# Side-chain edits at a nanobody interface with ribosomal protein L7

The starting design is a nanobody that sits against helices and an adjoining loop of 50S ribosomal protein L7 from Lactobacillaceae.

Target sequence: MNKFLNLLGLAVRAGKYISGTELTVNGIRAGKVKLVVMADNCSPRTKKDLHNKASYYNVPVVDTIDSNSIKMAIGKDRKVMGITDLGFAKRLKEIMDN

Starting nanobody: ELQLVESGGGLVQAGGSLTVSCAASGRTDSKLNMAWSRQAPGKERELVAGISYDGEIEYADTVKGRFTISRDNAKNTLYLQMNSLKPEDTAMYYCAAYEISRRRTLYFRRYWGQGTQVTVSG

The two are predicted to dock like this:
């Protein structure tokens, strides 16, 4: 988990993300989002919407991260974000699934 | 094994209508998101319309108001009704289904049909 949050923070500092539900969905549709990251306390409706959109564009989703951990890692209170860099997205998935 | 078979493609005049179908077999589709995508020569495959397992629908901006996606769960069949067809709608139309696969990361395993050709003359 610490490796995931450290890399997430780096991706955010590098500007390799989109935040917010509407902007993330638009980024998914445009092919810009390579990984969706959601706080574990997103509403069921928000999770459903993002899961559906991500499915049509075959974009993986990480939706189990504590919202306070996200805030500490990136310095901002964000519930929904999209990682826009393929390299960061690949590495974040590898850390999460190991 | 999920299998998807498209049918109903053909040649149609600009302004005309056509319905394409996709028969799904090999499992229930009660928890599958499904979609139509299309690929014109020299272009990347693009999403046309999607329908979630519980009935929520999305359309590409280029087809909104002209195309209607629907699903008959009793027949395990996905439909795309295409009205007001334009030459730029000419493409191979592919049925897709998305199966959820989860460890910690949520992945979507995508299945494709073989496609059905739609050609719009004019």
């Amino acid at each position: 988990m610490n490796k995931f949050l450290n890399l997430l923070g780096l991706a955010v500092r590098a500007g390799k993300y989109i935040s917010g539900t509407e902007l993330t969905v638009n980024g998914i549709r445009a092919g810009k989002v390579k990984l969706v990251v959601m706080a574990d306390n997103c509403s069921p409706r928000t999770k459903k919407d993002l899961h559906n959109k991500a499915s049509y564009y075959n974009v993986p989703v990480v939706d189990t991260i504590d919202s306070n951990s996200i805030k500490m890692a990136i310095g901002k209170d964000r519930k929904v974000m999209g990682i826009t860099d393929l390299g960061f997205a690949k590495r974040l998935k590898e850390i999460m699934d190991n | 094994e999920l299998q998807l078979v498209e049918s109903g493609g053909g040649l149609v005049q600009a302004g005309g209508s056509l319905t394409v179908s996709c028969a799904a077999s090999g499992r229930t589709d009660s928890k599958l998101n499904m979609a139509w995508s299309r690929q014109a020569p020299g272009k990347e495959r693009e999403l046309v319309a999607g329908i979630s397992y519980d009935g929520e629908i999305e359309y590409a901006d280029t087809v909104k108001g002209r195309f209607t996606i629907s699903r008959d769960n009793a027949k395990n069949t996905l439909y795309l009704q295409m009205n007001s067809l334009k030459p730029e709608d000419t493409a191979m139309y592919y049925c897709a289904a998305y199966e959820i696969s989860r460890r910690r990361t949520l992945y979507f395993r995508r299945y494709w049909g073989q496609g059905t050709q739609v050609t719009v003359s004019g």

Numbering runs sequentially along each chain and follows no antibody scheme. The binder's A35 in CDR1, L47 in the framework and Y98 in CDR3 gather around target Y56. Acidic CDR2 side chains pair with basic target residues, including R45, K48 and K53, while CDR3 reaches across the target's loop around V61 to the helix bearing K93 and D97.

All structures and effects on binding are computed estimates, with no experimental test. Each step edits the reference, meaning the best design so far.

## 1. Y107->L

Y107->L in CDR3 scores below the starting design. Leucine still rests against target P60 and K93 but cannot make tyrosine's hydrogen bond to target D97. Binder F108 also loses touch with target V61. Either loss may contribute.

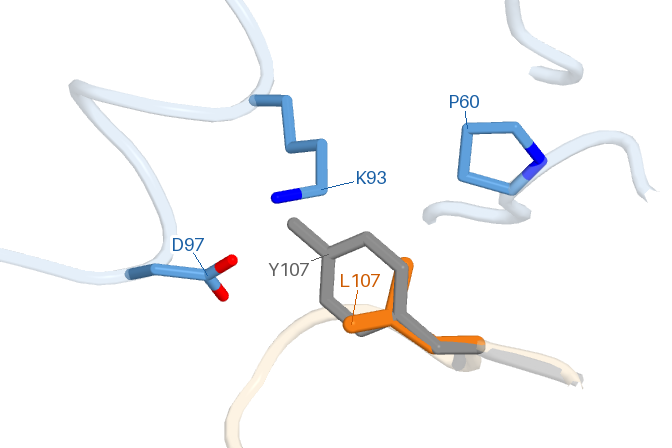
Y107->L near target P60, K93 and D97, with the old side chain gray, the new one orange and target residues blue. These views use one predicted model apiece and draw its polar contacts as dashes; a bond that most other predictions lack is treated as absent in the text.

## 2. E56->K/Y98->N

With E56->K/Y98->N, the modelled interaction gets weaker. The charge reversal in CDR2 removes salt bridges to target R45 and K48. In CDR3, asparagine reaches target S55 but gives up tyrosine's packing against target Y56. The cost cannot be assigned to either edit alone.

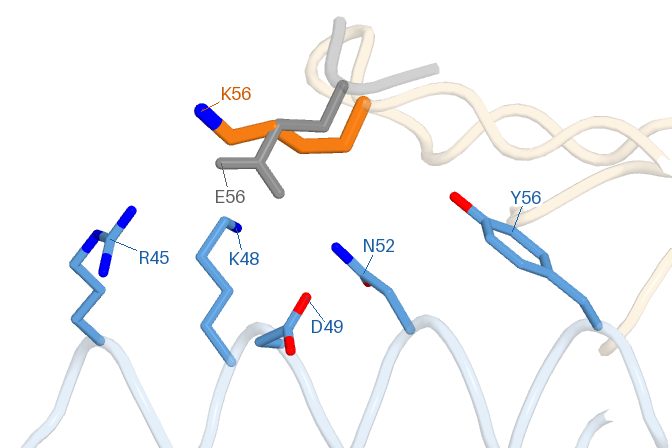
E56->K with target R45, K48, D49, N52 and Y56.

## 3. Y107->K

Y107->K is strongly disfavored by the calculation. No reliable placement of the binder emerges, so there are no new contacts to inspect. One possibility is that a positive charge sits poorly beside target K93, where tyrosine packs.

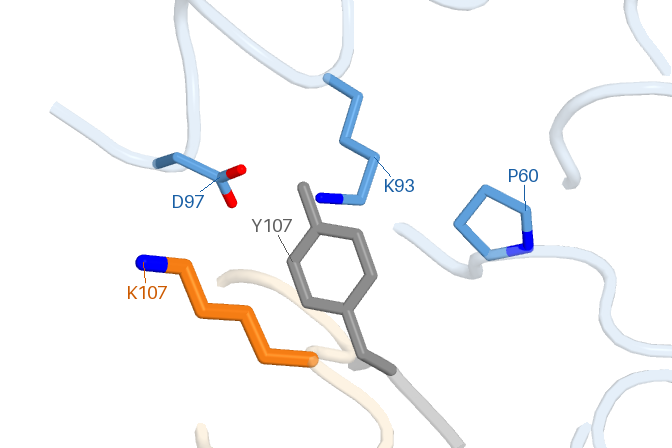
Y107->K with target P60, K93 and D97.

## 4. F108->G

F108->G in CDR3 scores far below the reference. The phenyl ring covers target H51, A54, S55, V59 and V61, whereas glycine holds no lasting contact. The binder shifts, and CDR2 loses salt bridges to target R45 and K53, suggesting that the ring helps seat the whole nanobody.

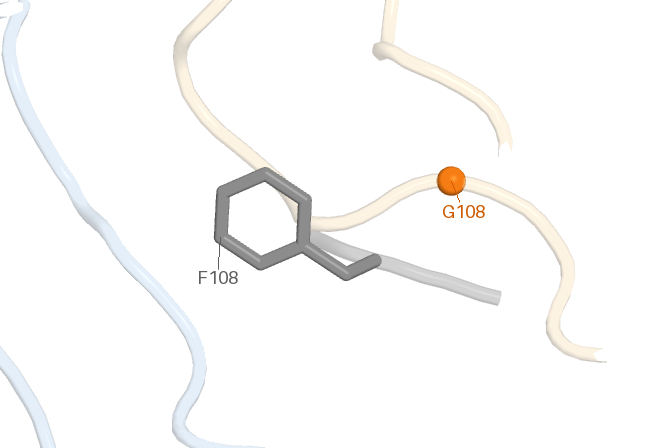
F108->G, with the old binder superimposed on the new pose.

## 5. Y98->T

Y98->T is inferior by the score. Threonine keeps contact with target S55, but loses both the packing against target Y56 and the hydrogen bond to its backbone. Like asparagine in step 2, it appears too short to do tyrosine's job.

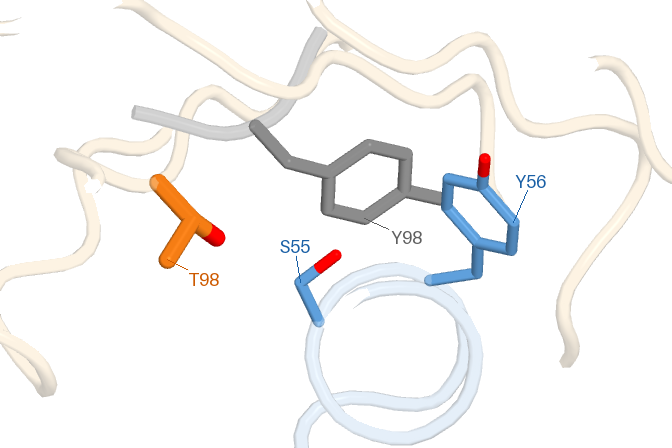
Y98->T beside target S55 and Y56.

## 6. E58->Q

E58->Q in CDR2 leaves the score essentially unchanged, and the starting design remains the reference. Salt bridges to target R29 and K53 give way to a hydrogen bond with that lysine and packing against target Y56. These contacts may compensate for the missing charge.

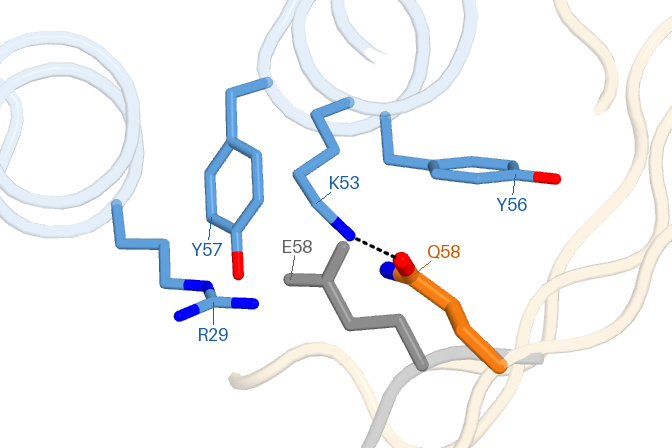
E58->Q with target R29, K53, Y56 and Y57.

## 7. Y98->E/T105->I

Y98->E/T105->I is predicted to diminish binding sharply. Glutamate only grazes target S55 and abandons target Y56. Further along CDR3, isoleucine lies against target V62 and K93 but loses threonine's hydrogen bonds to target D97. Step 5 makes the missing tyrosine a plausible contributor, though neither edit is isolated here.

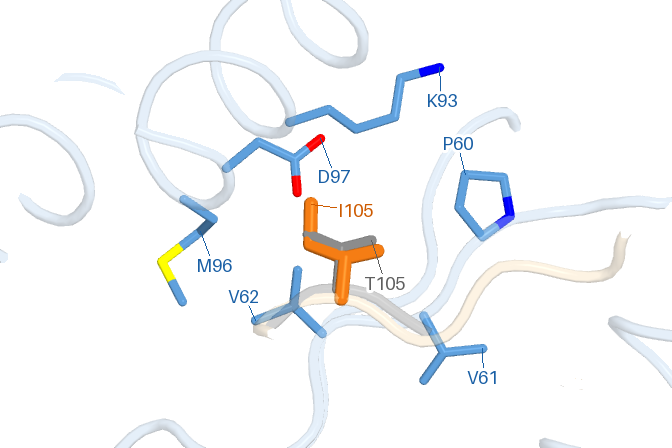
T105->I among target P60, V61, V62, K93, M96 and D97.

## 8. S52->D

S52->D in CDR2 is predicted to boost binding and enters the reference. Serine offers only a hydrogen bond from its backbone to target Y56. Aspartate keeps that bond, adds a salt bridge to target K48, and both touches and hydrogen-bonds to target N52. A short acid seems well matched to this polar, positively charged helix face.

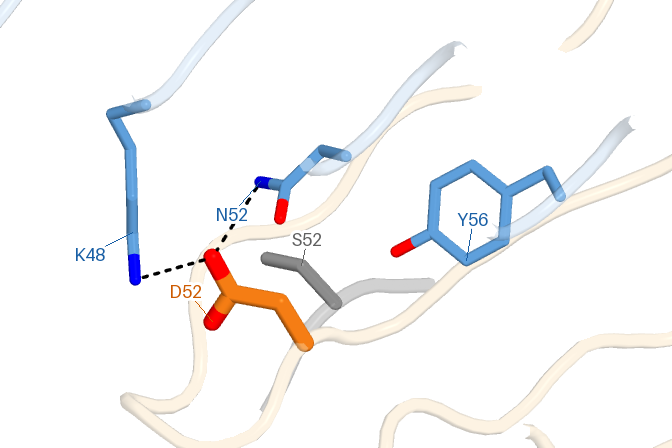
S52->D with target K48, N52 and Y56.

## 9. A35->M

A35->M in CDR1 is far inferior by the score. Alanine's methyl group lies against target Y56, and the methionine variant yields no dependable pose. The longer side chain may crowd the space that the target's ring occupies.

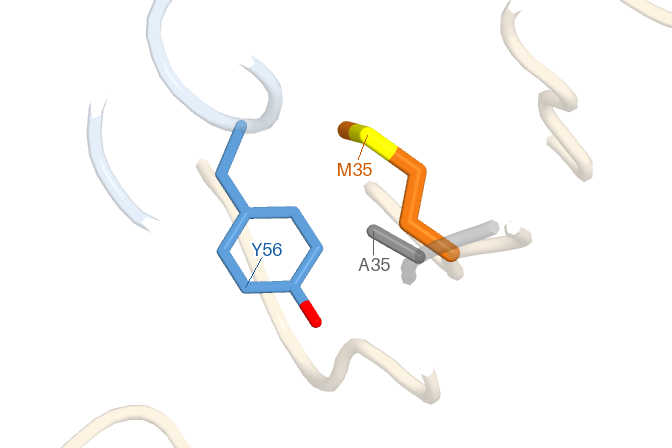
A35->M beside target Y56.

## 10. I51->V

I51->V in CDR2 scores about level with the reference and is not kept. Both residues hydrogen-bond to target Y56 through their own backbone, which probably explains why trimming the side chain matters little.

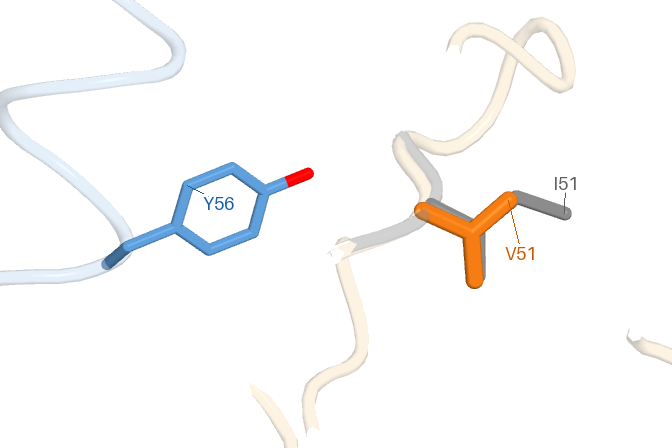
I51->V near target Y56.

## 11. R104->T/Y107->H

The calculation has no clear preference for or against R104->T/Y107->H, so the reference stands. Threonine preserves arginine's packing against target M96 and adds a hydrogen bond to its backbone. Histidine merely brushes target P60, giving up target K93 and D97. The two CDR3 edits could offset each other, or each could matter little.

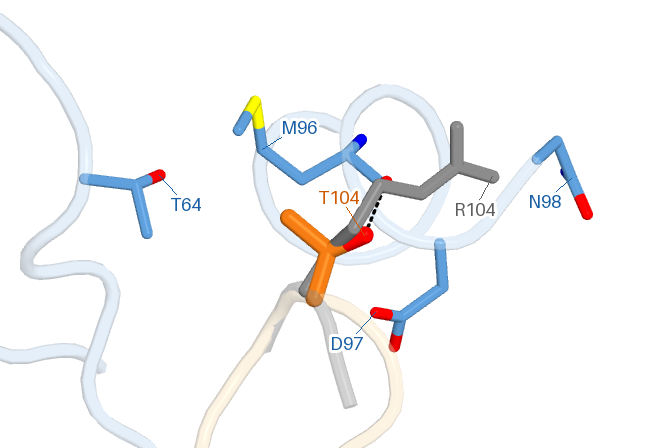
R104->T with target T64, M96, D97 and N98.

## 12. T105->R

The modelled interaction gets much weaker with T105->R. Threonine fits against target V62 and hydrogen-bonds to target D97. Arginine may be too large for this site, although the variant's pose is too uncertain to confirm that.

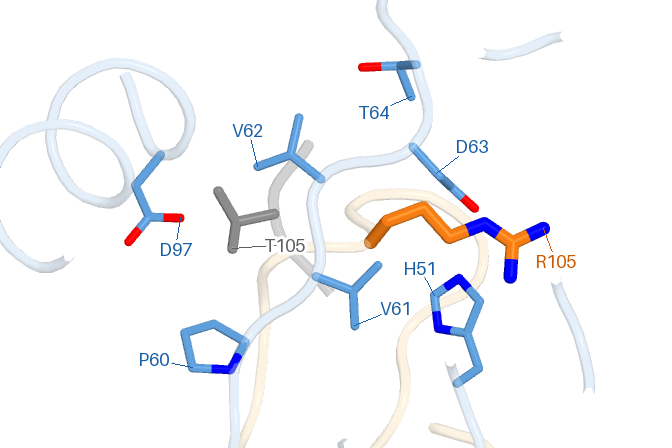
T105->R near target H51, V62, D63 and D97.

## 13. E58->N

E58->N is disfavored by the calculation. In the current reference, glutamate forms a salt bridge with target K53 and leans on target Y56, while asparagine hardly reaches either. Since glutamine is tolerated in step 6, length appears to matter more than charge.

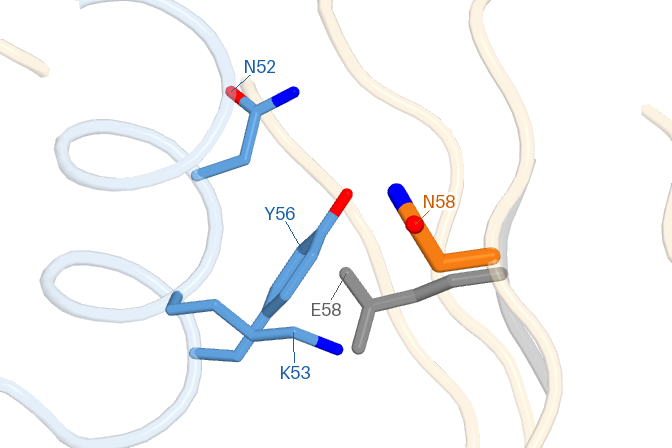
E58->N with target N52, K53 and Y56.

## 14. L106->I

L106->I in CDR3 is superior by the score and is carried forward alongside D52. Both isomers pack against target V61 and pair with it backbone to backbone, while leucine's contact with target H51 disappears. The contacts do not explain the gain. Isoleucine's branching near the backbone might favor the extended shape that such pairing needs.

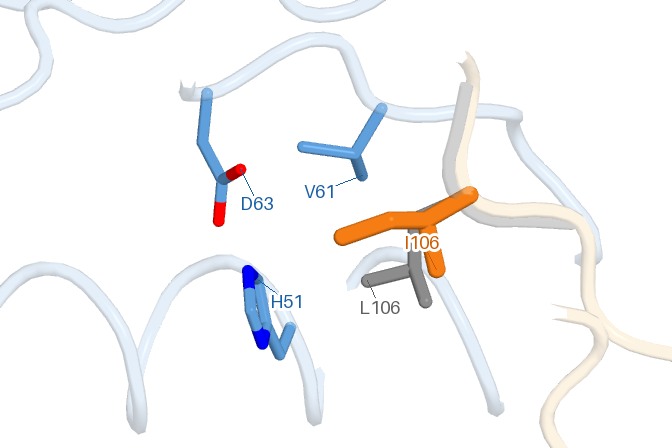
L106->I with target H51, V61 and D63.

## 15. Y107->S

Y107->S makes no appreciable difference to predicted binding and is not adopted. Serine gives up tyrosine's contacts with target P60, K93 and D97. Nearby, binder I106 picks up target H51 as binder F108 releases target H51 and V61. The tyrosine thus seems dispensable in this reference, so lost contacts alone may not explain steps 1 and 3.

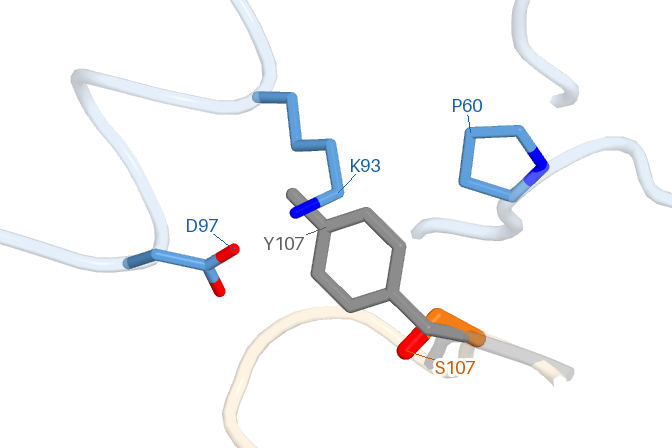
Y107->S near target P60, K93 and D97.

## 16. F108->G

F108->G, now in the presence of D52 and I106, again scores far below the reference. Glycine replaces none of the ring's packing across the target's helix and loop, and binder I51, D52 and R104 lose contacts too. The accepted edits apparently cannot make up for this missing bulk.

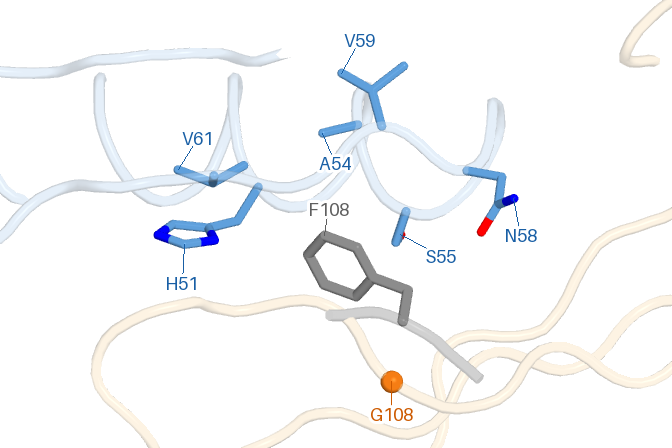
F108->G with target H51, A54, S55, N58, V59 and V61.

## 17. I106->Q

I106->Q is predicted to diminish binding greatly. Glutamine retains the backbone pairing with target V61 and adds hydrogen bonds to target H51 and D63, but no longer packs against the valine. Polar groups must shed water to bond at an interface, so the new bonds may be poor compensation for a hydrophobic contact.

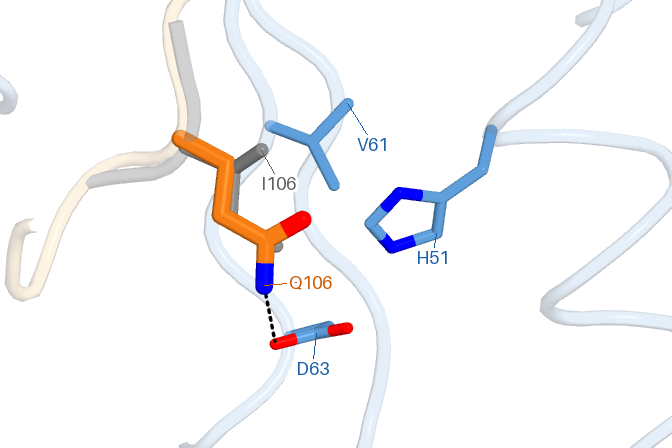
I106->Q with target H51, V61 and D63.

## 18. S101->R/Y107->S

With S101->R/Y107->S, the modelled interaction gets stronger, and both CDR3 edits enter the reference. Position 101 has no persistent target contact before or after, and S107 only skims target K93. Elsewhere, binder R102 gains a salt bridge to target D63 and binder T105 settles against target M96 and D97, while binder F108 loses some packing. Because Y107->S alone is neutral, R101 probably makes the difference in this pairing, perhaps by influencing the loop's shape.

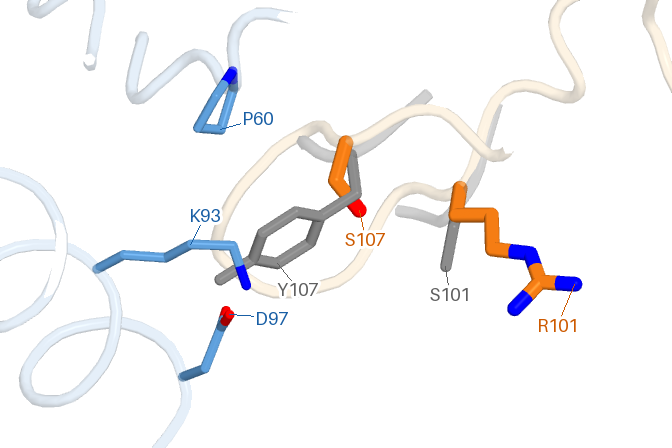
S101->R/Y107->S with target P60, K93 and D97.

## 19. D52->W

D52->W is heavily disfavored by the calculation, which finds no trustworthy arrangement of the complex. Tryptophan cannot reproduce aspartate's salt bridge to target K48, and its bulk may not fit beside target N52, where serine and aspartate both do.

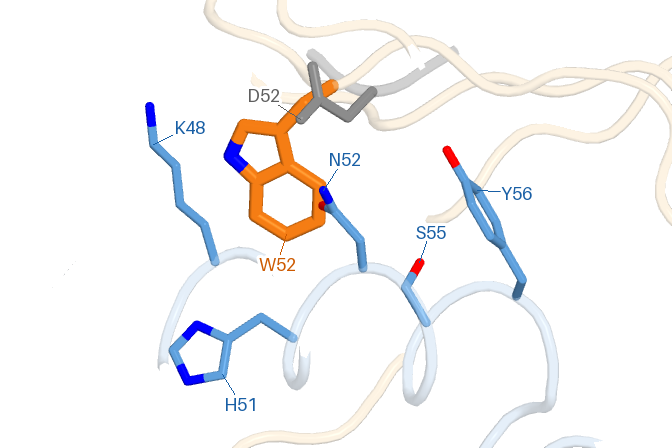
D52->W with target K48, H51, N52, S55 and Y56.

## The resulting design

The best design carries S52->D/S101->R/L106->I/Y107->S. It scores far above the start, and its interface is predicted with confidence.

Final nanobody: ELQLVESGGGLVQAGGSLTVSCAASGRTDSKLNMAWSRQAPGKERELVAGIDYDGEIEYADTVKGRFTISRDNAKNTLYLQMNSLKPEDTAMYYCAAYEIRRRRTISFRRYWGQGTQVTVSG

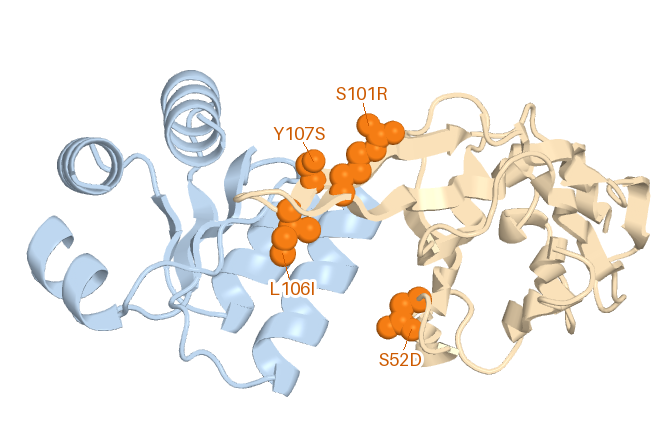
The final complex, with the target pale blue, the binder pale orange and side chains that differ from the start as orange spheres.

## What this target wants from a binder

Around target Y56, the predictions favor a small residue at binder position 35 and the reach of tyrosine at 98. Along the same helix, they favor aspartate at binder 52, facing target K48, and glutamate or glutamine at binder 58, long enough to meet target K53.

In CDR3, they favor compact threonine at 105, hydrophobic isoleucine at 106 against target V61, and phenylalanine at 108. Arginine at 101 paired with serine at 107 is also preferred, apparently through indirect effects.

The calculations argue against bulky replacements at binder positions 35, 52 and 105, shortened side chains at 58, 98 and 108, and leucine or lysine at 107. At 106, they prefer keeping hydrophobic packing to trading it for extra hydrogen bonds.